Designing an antibody Fv against an excisionase family DNA binding protein

The surface this antibody covers runs along a helix, through a loop and onto the next helix, and also takes in a loop near the C-terminus. It belongs to the target, an excisionase family DNA binding protein from Actinomycetaceae. All structures and binding outcomes here come from computation, and none has been measured.

Target sequence: MTVKKPTTTDALNLSVKKFALMCDMSESTVRSLIDRGELRGIRIGTVVRIPVSEFKRLGLDSPTVREVA

Starting design: VH: QVQLVQSGGEVKKPGASVKVSCKASGYTLKDDLLSWVRQAPGQGLEWMGWIDAEEDLINYEQKFQGRVTMTTDTSTGTAYMELRSLTSDDTAVYYCARISGGGDGSDDSRNFDVWGQGTTVTVSS VL: DIQLTQSPDSLAVSLGERATINCKSSQSLYFKPDKKNYLAWYQQKPGQPPKLLIYWASTRASGVPDRFSGSGSGTDFTLTISSLQAEDVAVYYCQQDRRYPKTFGGGTKVDIK

The predicted pose of the binder on its target:
């Protein structure tokens, strides 16, 4: 029986800065996309996090977790 | 002053592996992305991938997927790139390069703004 | 993948004269949400790593002399050195960040005539 799914990056979320770096965008652009509803932001108090799943949903090249040797 | 300092040149035989180090100083390795870019003799530049030391995330160019491993040691501020199953086509200068803002106080630029000095890897029989 | 084609492959320019380098992209580098073209220019001198000159097609990186300027949009871009100096002898590369993988042009060698 298998109880395991490939979820290595599914639960991760990124700061606006890191998402911007990985998409080659400005932080201002990323925040604007969230404000317009074109990019999902998770609000935790005053902090906004972006789910790594947004790369796949938007058809962007998604980062992966480095394999443990 | 932000610097990236790489390990010395290496000579390898086909089928071997090479591991190049890149020590960051003047900034925190976790704050930005670190890319690896190579240049074959007399040729242009080829992006290999990047690593994010903060979340331990990677993005490898498809050509290198399965042959390359990028890692970091945040305690020493050092990044590593290992390339396996070397052939003569892998003879090149290997650069580490930071992907970060442009340094003018703007949060807007995302470029290879700081480069290491390069590490020459020669693969010969 | 986005291919970048530079022209000419090489050029020789007299000191103090204008050097013009072109870069053509196989796809538009324009990103409508921020109205920026994701094209950078790098200078590489013999035995040295590349150095960032221009990003977003026309913005000079910090510490880059005013004689370097970038222009263009969409698929056609130009690097201009308005008054060539001896220290400007190098190979120049365009590079795009619009889509992965990140790609570079083939380079343009600039020499003094």
């Amino acid at each position: 029986m298998t109880v395991k799914k490939p979820t290595t990056t599914d639960a991760l979320n990124l700061s606006v800065k890191k998402f911007a770096l990985m998409c080659d965008m400005s932080e201002s652009t990323v925040r604007s996309l969230i404000d317009r509803g074109e990019l999902r932001g998770i609000r935790i108090g005053t902090v906004v996090r972006i789910p790594v799943s947004e790369f796949k949903r938007l058809g962007l090249d998604s980062p992966t977790v480095r394999e443990v040797a | 002053q932000v610097q990236l300092v790489q390990s010395g040149g290496e000579v390898k035989k086909p089928g071997a592996s090479v591991k190049v180090s890149c020590k960051a100083s003047g900034y925190t390795l976790k704050d930005d992305l670190l890319s690896w870019v190579r240049q074959a003799p007399g040729q242009g530049l080829e992006w290999m991938g990047w690593i994010d030391a903060e979340e331990d995330l990677i993005n490898y160019e498809q050509k290198f997927q399965g042959r390359v491993t990028m890692t970091t040691d945040t305690s020493t501020g050092t990044a590593y790139m290992e390339l396996r199953s070397l052939t003569s086509d892998d003879t090149a200068v290997y650069y580490c390069a930071r992907i970060s803002g442009g340094g003018d106080g703007s949060d807007d630029s995302r470029n290879f703004d700081v480069w290491g000095q390069g590490t020459t890897v020669t693969v010969s029989s | 993948d986005i291919q970048l084609t530079q022209s000419p492959d090489s050029l020789a320019v007299s000191l103090g004269e204008r050097a013009t380098i072109n870069c053509k992209s196989s796809q538009s580098l324009y990103f409508k949400p921020d109205k920026k073209n994701y094209l950078a220019w790098y200078q590489q001198k013999p035995g040295q790593p590349p150095k960032l000159l221009i990003y977003w097609a026309s913005t000079r990186a910090s510490g880059v002399p005013d004689r370097f300027s970038g222009s263009g949009s969409g698929t056609d871009f130009t690097l201009t050195i308005s008054s060539l100096q001896a220290e400007d002898v190098a190979v120049y590369y365009c590079q795009q960040d619009r889509r992965y993988p990140k790609t570079f042009g083939g380079g343009t060698k600039v020499d003094i005539k």

Numbering is sequential along each chain, without an antibody scheme. Binder residues always carry VH or VL, and residues without a prefix are the target's.

Problem. VH E54, in CDR-H2, forms a salt bridge with K18 on a target helix. What does the shorter acid of VH E54D do?

Solution. Predicted binding is weaker, and the starting design remains the incumbent, the best so far. The salt bridge survives, but VH N59 loses its hydrogen bond to D61 and VH T71 loses contact with R66. Reaching K18 with one less methylene may pull on the surrounding structure.

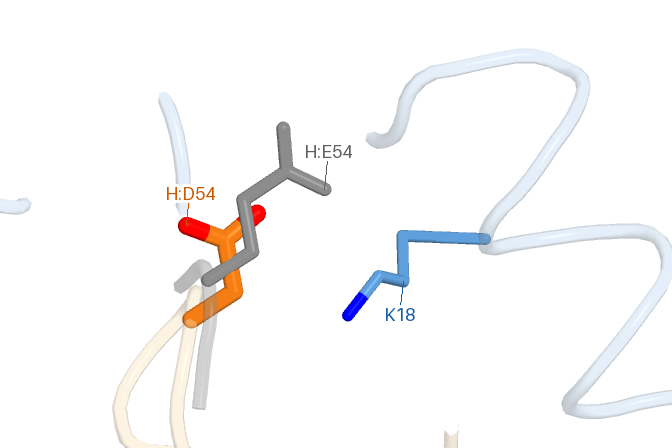
VH E54D beside K18, with the old side chain in gray, the new one in orange and the target in blue. In every panel, a dashed line is a polar contact in that particular model; a bond that most other predictions lack is treated as absent in the text.

Problem. VL Y100, in CDR-L3, hydrogen bonds to the M22 backbone and rests against D61. How does VL Y100R fare?

Solution. The variant is predicted to bind more weakly and is dropped. Arginine keeps the M22 bond and adds a backbone hydrogen bond with D24, while VH E54 and VH E55 gain salt bridges to R49. However, D61 loses its contacts with both this position and VH N59, which may outweigh those gains.

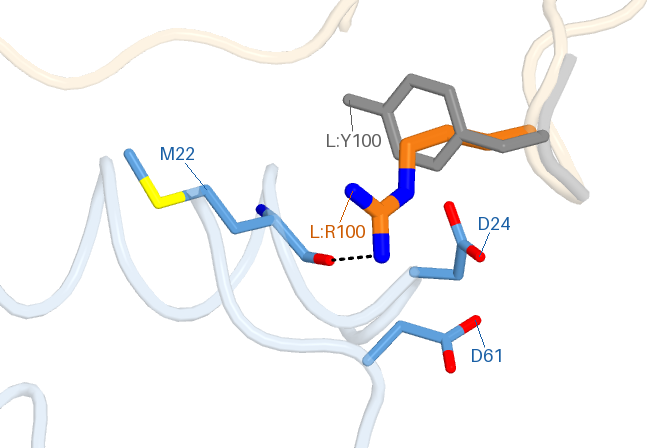
VL Y100R with M22, D24 and D61, the old binder overlaid on the new pose.

Problem. VH R110, in CDR-H3, lies against A20, L21 and D24, hydrogen bonds to the M25 backbone and forms a salt bridge with E27. What follows from VH R110T?

Solution. Predicted binding is stronger, and this variant becomes the incumbent. Threonine gives up A20, M25 and E27, but still touches L21 and D24 and bonds to the D24 backbone. Elsewhere, VH L57 meets L12 and VH D107 meets S28. A compact side chain may fit better here than a flexible arginine, whose salt bridge must repay the cost of ordering and desolvating it.

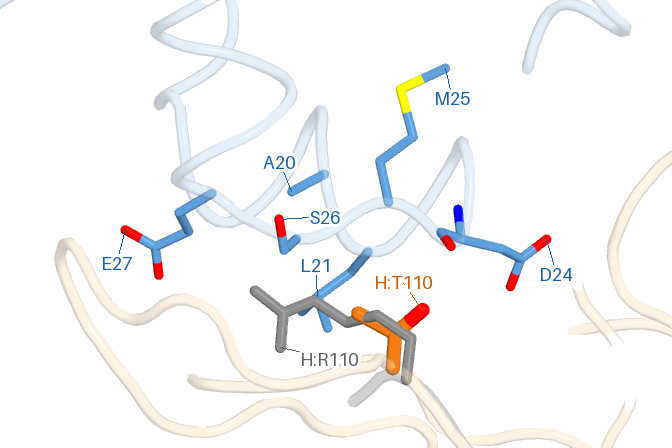
VH R110T with A20, L21, D24, M25 and E27.

Problem. In CDR-H2, VH E55 only grazes L12, N13, L14 and R49, while VH I58 pairs backbone to backbone with T64 and touches R66. What is the effect of VH E55Y + VH I58Y?

Solution. The pair gives stronger predicted binding, and both replacements are carried forward. VH Y55 lies against L14 and K18 and hydrogen bonds to the S15 backbone. VH Y58 keeps the backbone pairing and contacts both T64 and R66, and framework VH M70 gains a backbone hydrogen bond to R66. The rings probably cover more of the target, though neither can be credited alone.

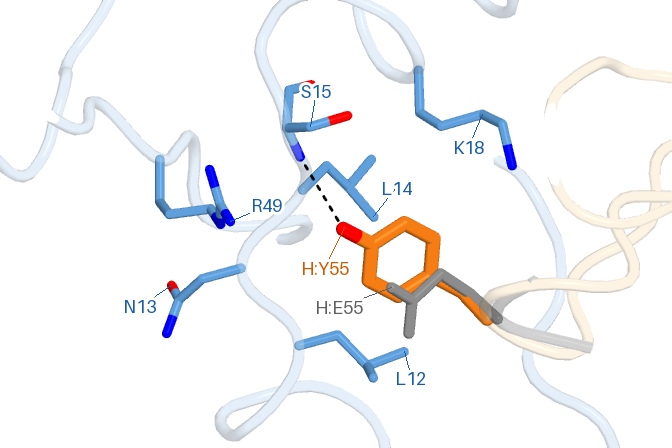
VH E55Y with L12, N13, L14, S15, K18 and R49.

Problem. VH D56, in CDR-H2, holds R66 through a salt bridge, close contact and a backbone hydrogen bond, and VH Y58 leans on T64 and R66. What happens with VH D56G + VH Y58T?

Solution. Predicted binding weakens, so the incumbent stays. Both positions keep their backbone hydrogen bonds, but the salt bridge, their packing and the VH M70 bond disappear. Side chains appear to matter along this target loop, and glycine may also loosen CDR-H2. The effects of the two replacements cannot be separated.

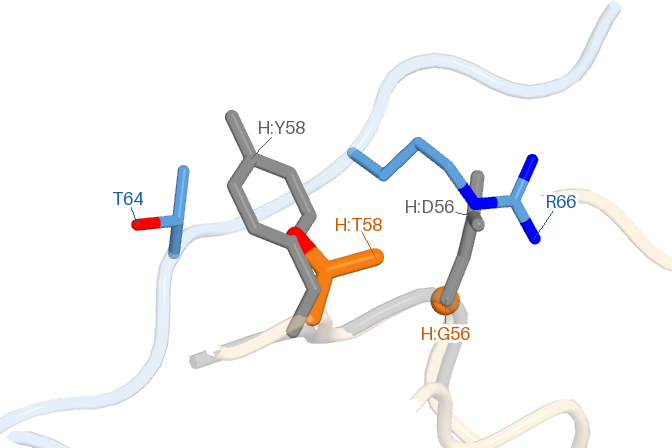
VH D56G + VH Y58T with T64 and R66.

Problem. VL Y100 still bonds to the M22 backbone and touches D61. How does VL Y100K compare?

Solution. Predicted binding is about the same, and tyrosine stays. Lysine touches D61 but lacks the M22 bond, and VH D56 loses its backbone bond to R66. Neither bond seems essential, and positive charge alone is unlikely to explain the earlier result with arginine.

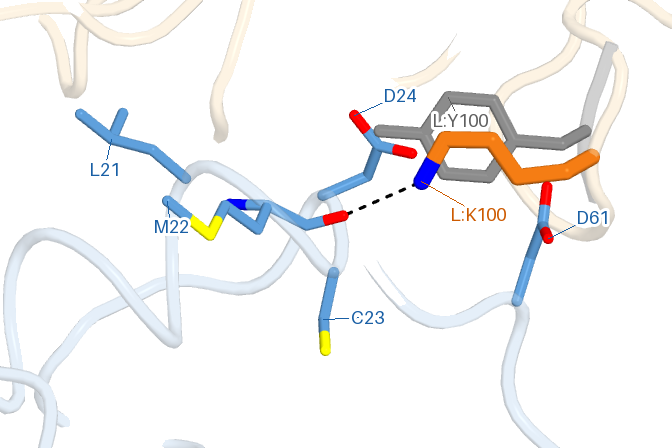
VL Y100K with L21, M22, C23, D24 and D61.

Problem. VH E54Q removes the charge that pairs with K18 while preserving side chain length. What is the result?

Solution. There is no appreciable change in predicted binding, and the incumbent stands. Glutamine lies against K18 and hydrogen bonds to it. Taken with the aspartate variant, this suggests that reach matters more than charge here.

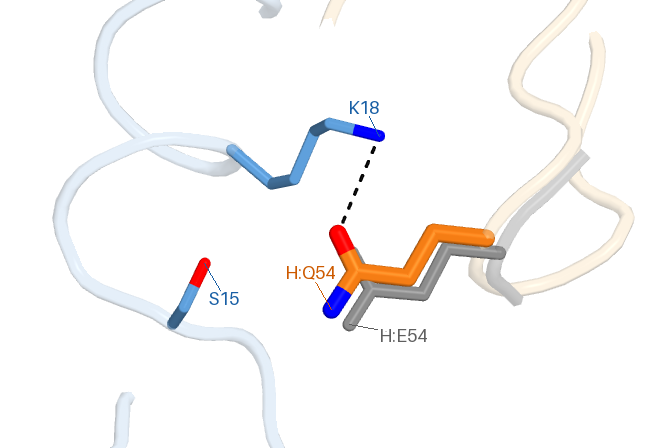
VH E54Q with S15 and K18.

Problem. VH Y58 shares a backbone hydrogen bond with T64 and sits against T64 and R66. What does VH Y58P do?

Solution. Predicted binding is far weaker, and the variant is discarded. Proline loses T64 and only brushes R66, while VH D56 loses its backbone bond and packing with R66. Proline has no amide hydrogen to donate and restricts the backbone, so it probably disrupts the pairing between CDR-H2 and this target loop.

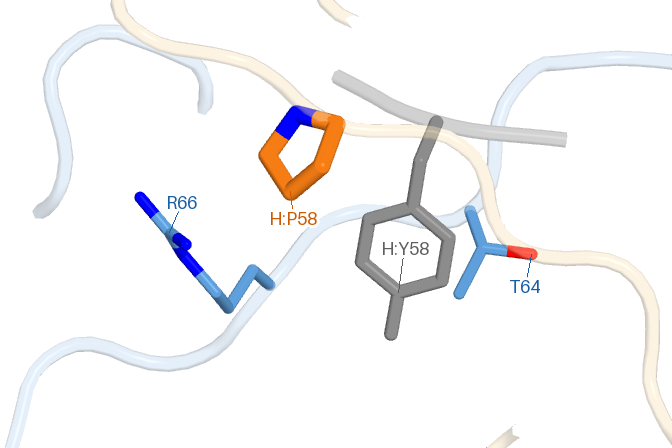
VH Y58P with T64 and R66.

Problem. VH K30, in CDR-H1, makes a backbone hydrogen bond to K18. Does VH K30R alter the prediction?

Solution. Predicted binding holds level, and lysine is retained. Arginine makes the same bond, and a contact through the main chain is probably indifferent to which long basic side chain is attached.

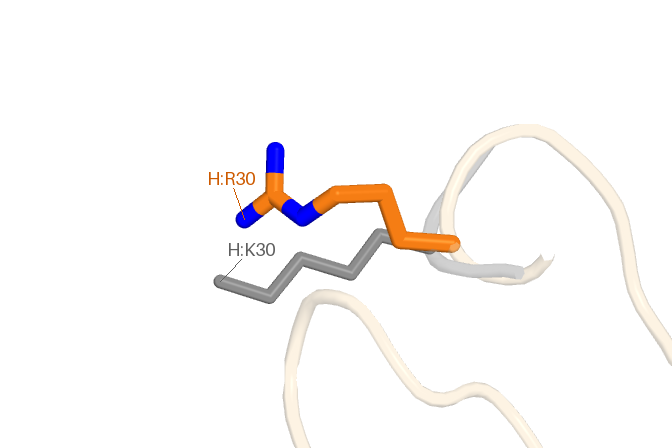
VH K30R, with no target residue close enough to be drawn.

Problem. VL Y100S puts a small side chain where tyrosine reaches the M22 backbone and D61. How does this variant do?

Solution. It roughly matches the incumbent in predicted binding and is not adopted. Serine loses the M22 bond but touches D61 and hydrogen bonds to it. Tyrosine, lysine and serine all contact D61 whereas arginine does not, so that contact may matter more than the ring.

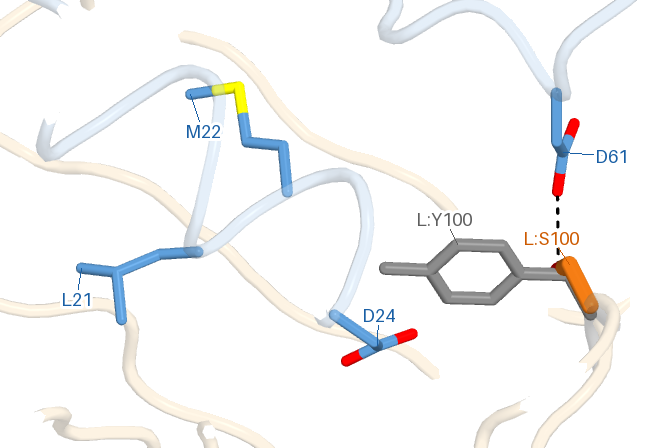
VL Y100S with L21, M22, D24 and D61.

Problem. VH I99, in CDR-H3, makes only glancing contact with L21. What comes of VH I99V?

Solution. Predicted binding is essentially unchanged, so isoleucine remains. Valine is just as marginal against L21, suggesting that the extra carbon contributes little to the interface.

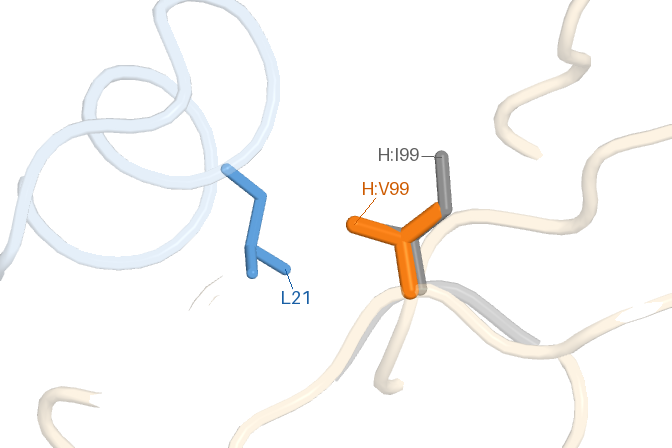
VH I99V with L21.

Problem. VL Y38, in CDR-L1, skims D24 and M25 in the loop between the target helices. What does VL Y38N bring?

Solution. Stronger binding is predicted, and the replacement joins the incumbent. Asparagine hydrogen bonds to the D24 backbone. Nearby, VH T110 gains a hydrogen bond to D24 and VL D34 gains one to the S26 backbone, although VH D56 loses its backbone bond to R66. The smaller amide may let this target loop settle among polar partners from both chains.

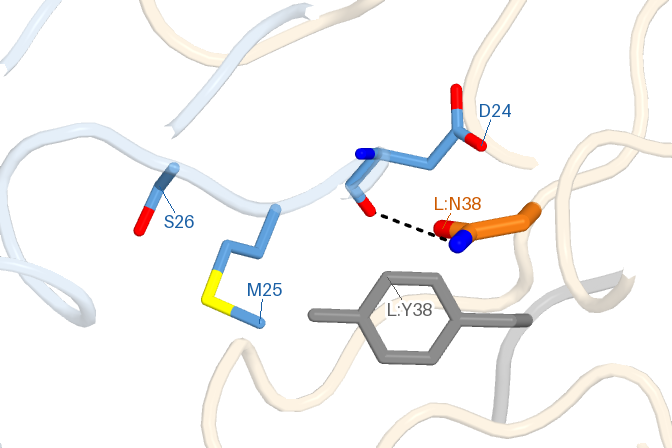
VL Y38N with D24, M25 and S26.

Problem. VH L57, in CDR-H2, sits among L14, M22, P63 and V65. How does the design respond to VH L57H?

Solution. The prediction is weaker binding, and leucine is kept. Histidine touches A11, L14 and V65 and bonds to the A11 backbone, but leaves M22 and P63. The bonds from VH Y55 to S15 and from VL N38 to D24 also go. A polar ring probably suits this nonpolar patch less well than leucine.

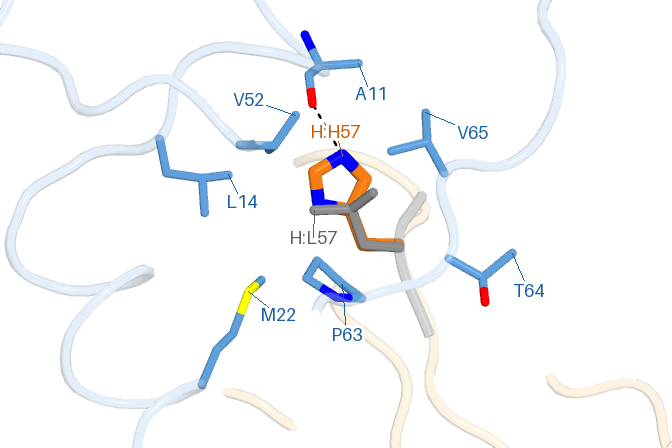
VH L57H with A11, L14, M22, P63 and V65.

Problem. VH Y55 covers L14 and K18 and bonds to the S15 backbone. What happens with VH Y55R?

Solution. Predicted binding is comparable, and the incumbent is unchanged. Arginine hydrogen bonds to the side chain and backbone of N13, but comes near the like charge of R49, and VH L57 loses contact with L14 and M22. Gains and losses plausibly cancel.

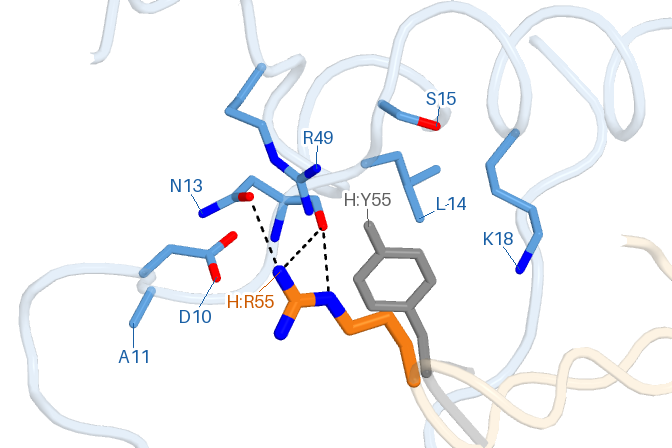
VH Y55R with N13, L14, S15, K18 and R49.

Problem. VH Y58 pairs with the T64 backbone and contacts T64 and R66. What does removing its hydroxyl through VH Y58F do?

Solution. Predicted binding stays about where it is, and tyrosine is retained. Phenylalanine reproduces the same contacts, so the hydroxyl appears dispensable.

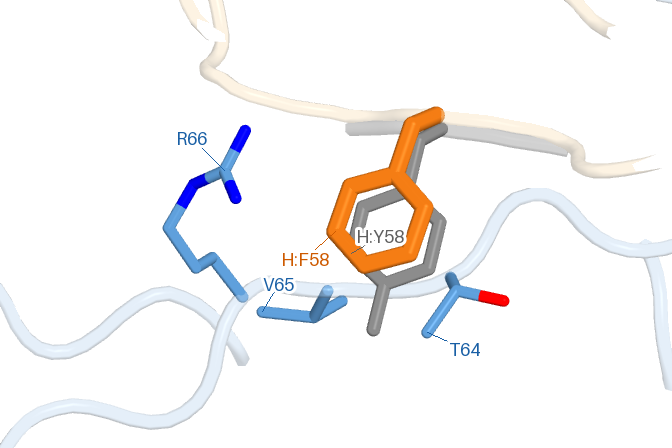
VH Y58F with T64, V65 and R66.

The best design overall carries VH E55Y + VH I58Y + VH R110T + VL Y38N. Its predicted binding is far stronger than that of the start, and its interface is modelled with confidence.

Final design: VH: QVQLVQSGGEVKKPGASVKVSCKASGYTLKDDLLSWVRQAPGQGLEWMGWIDAEYDLYNYEQKFQGRVTMTTDTSTGTAYMELRSLTSDDTAVYYCARISGGGDGSDDSTNFDVWGQGTTVTVSS VL: DIQLTQSPDSLAVSLGERATINCKSSQSLYFKPDKKNNLAWYQQKPGQPPKLLIYWASTRASGVPDRFSGSGSGTDFTLTISSLQAEDVAVYYCQQDRRYPKTFGGGTKVDIK

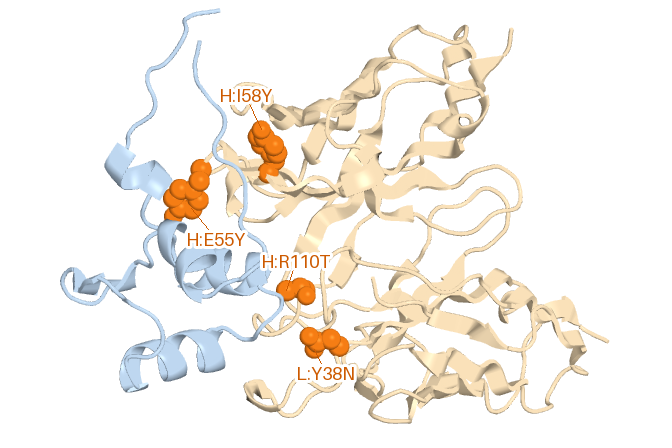
The final complex, with the target in pale blue, the binder in pale orange and the side chains that differ from the start as orange spheres.

Along the target's C-terminal loop, the predictions favor a CDR-H2 whose backbone pairs with T64, with an aromatic ring at VH 58 and aspartate at VH 56 against R66. They favor leucine at VH 57, which joins VH W50 and VH L33 over the nonpolar surface of L14, L21, M22, P63 and V65. VH D32 and VH D52, neither of them varied, meet K17 and K18 in the model. VH 54 does best with the reach of glutamate or glutamine, and VH 55 accepts tyrosine or arginine.

Around D24, the predictions favor compact hydrogen bonding side chains, threonine at VH 110 and asparagine at VL 38, while VL 100 tolerates varied residues that stay in touch with D61. They disfavor aspartate at VH 54, histidine at VH 57, arginine at VL 100, trimming VH 56 and VH 58 together and, most of all, proline at VH 58.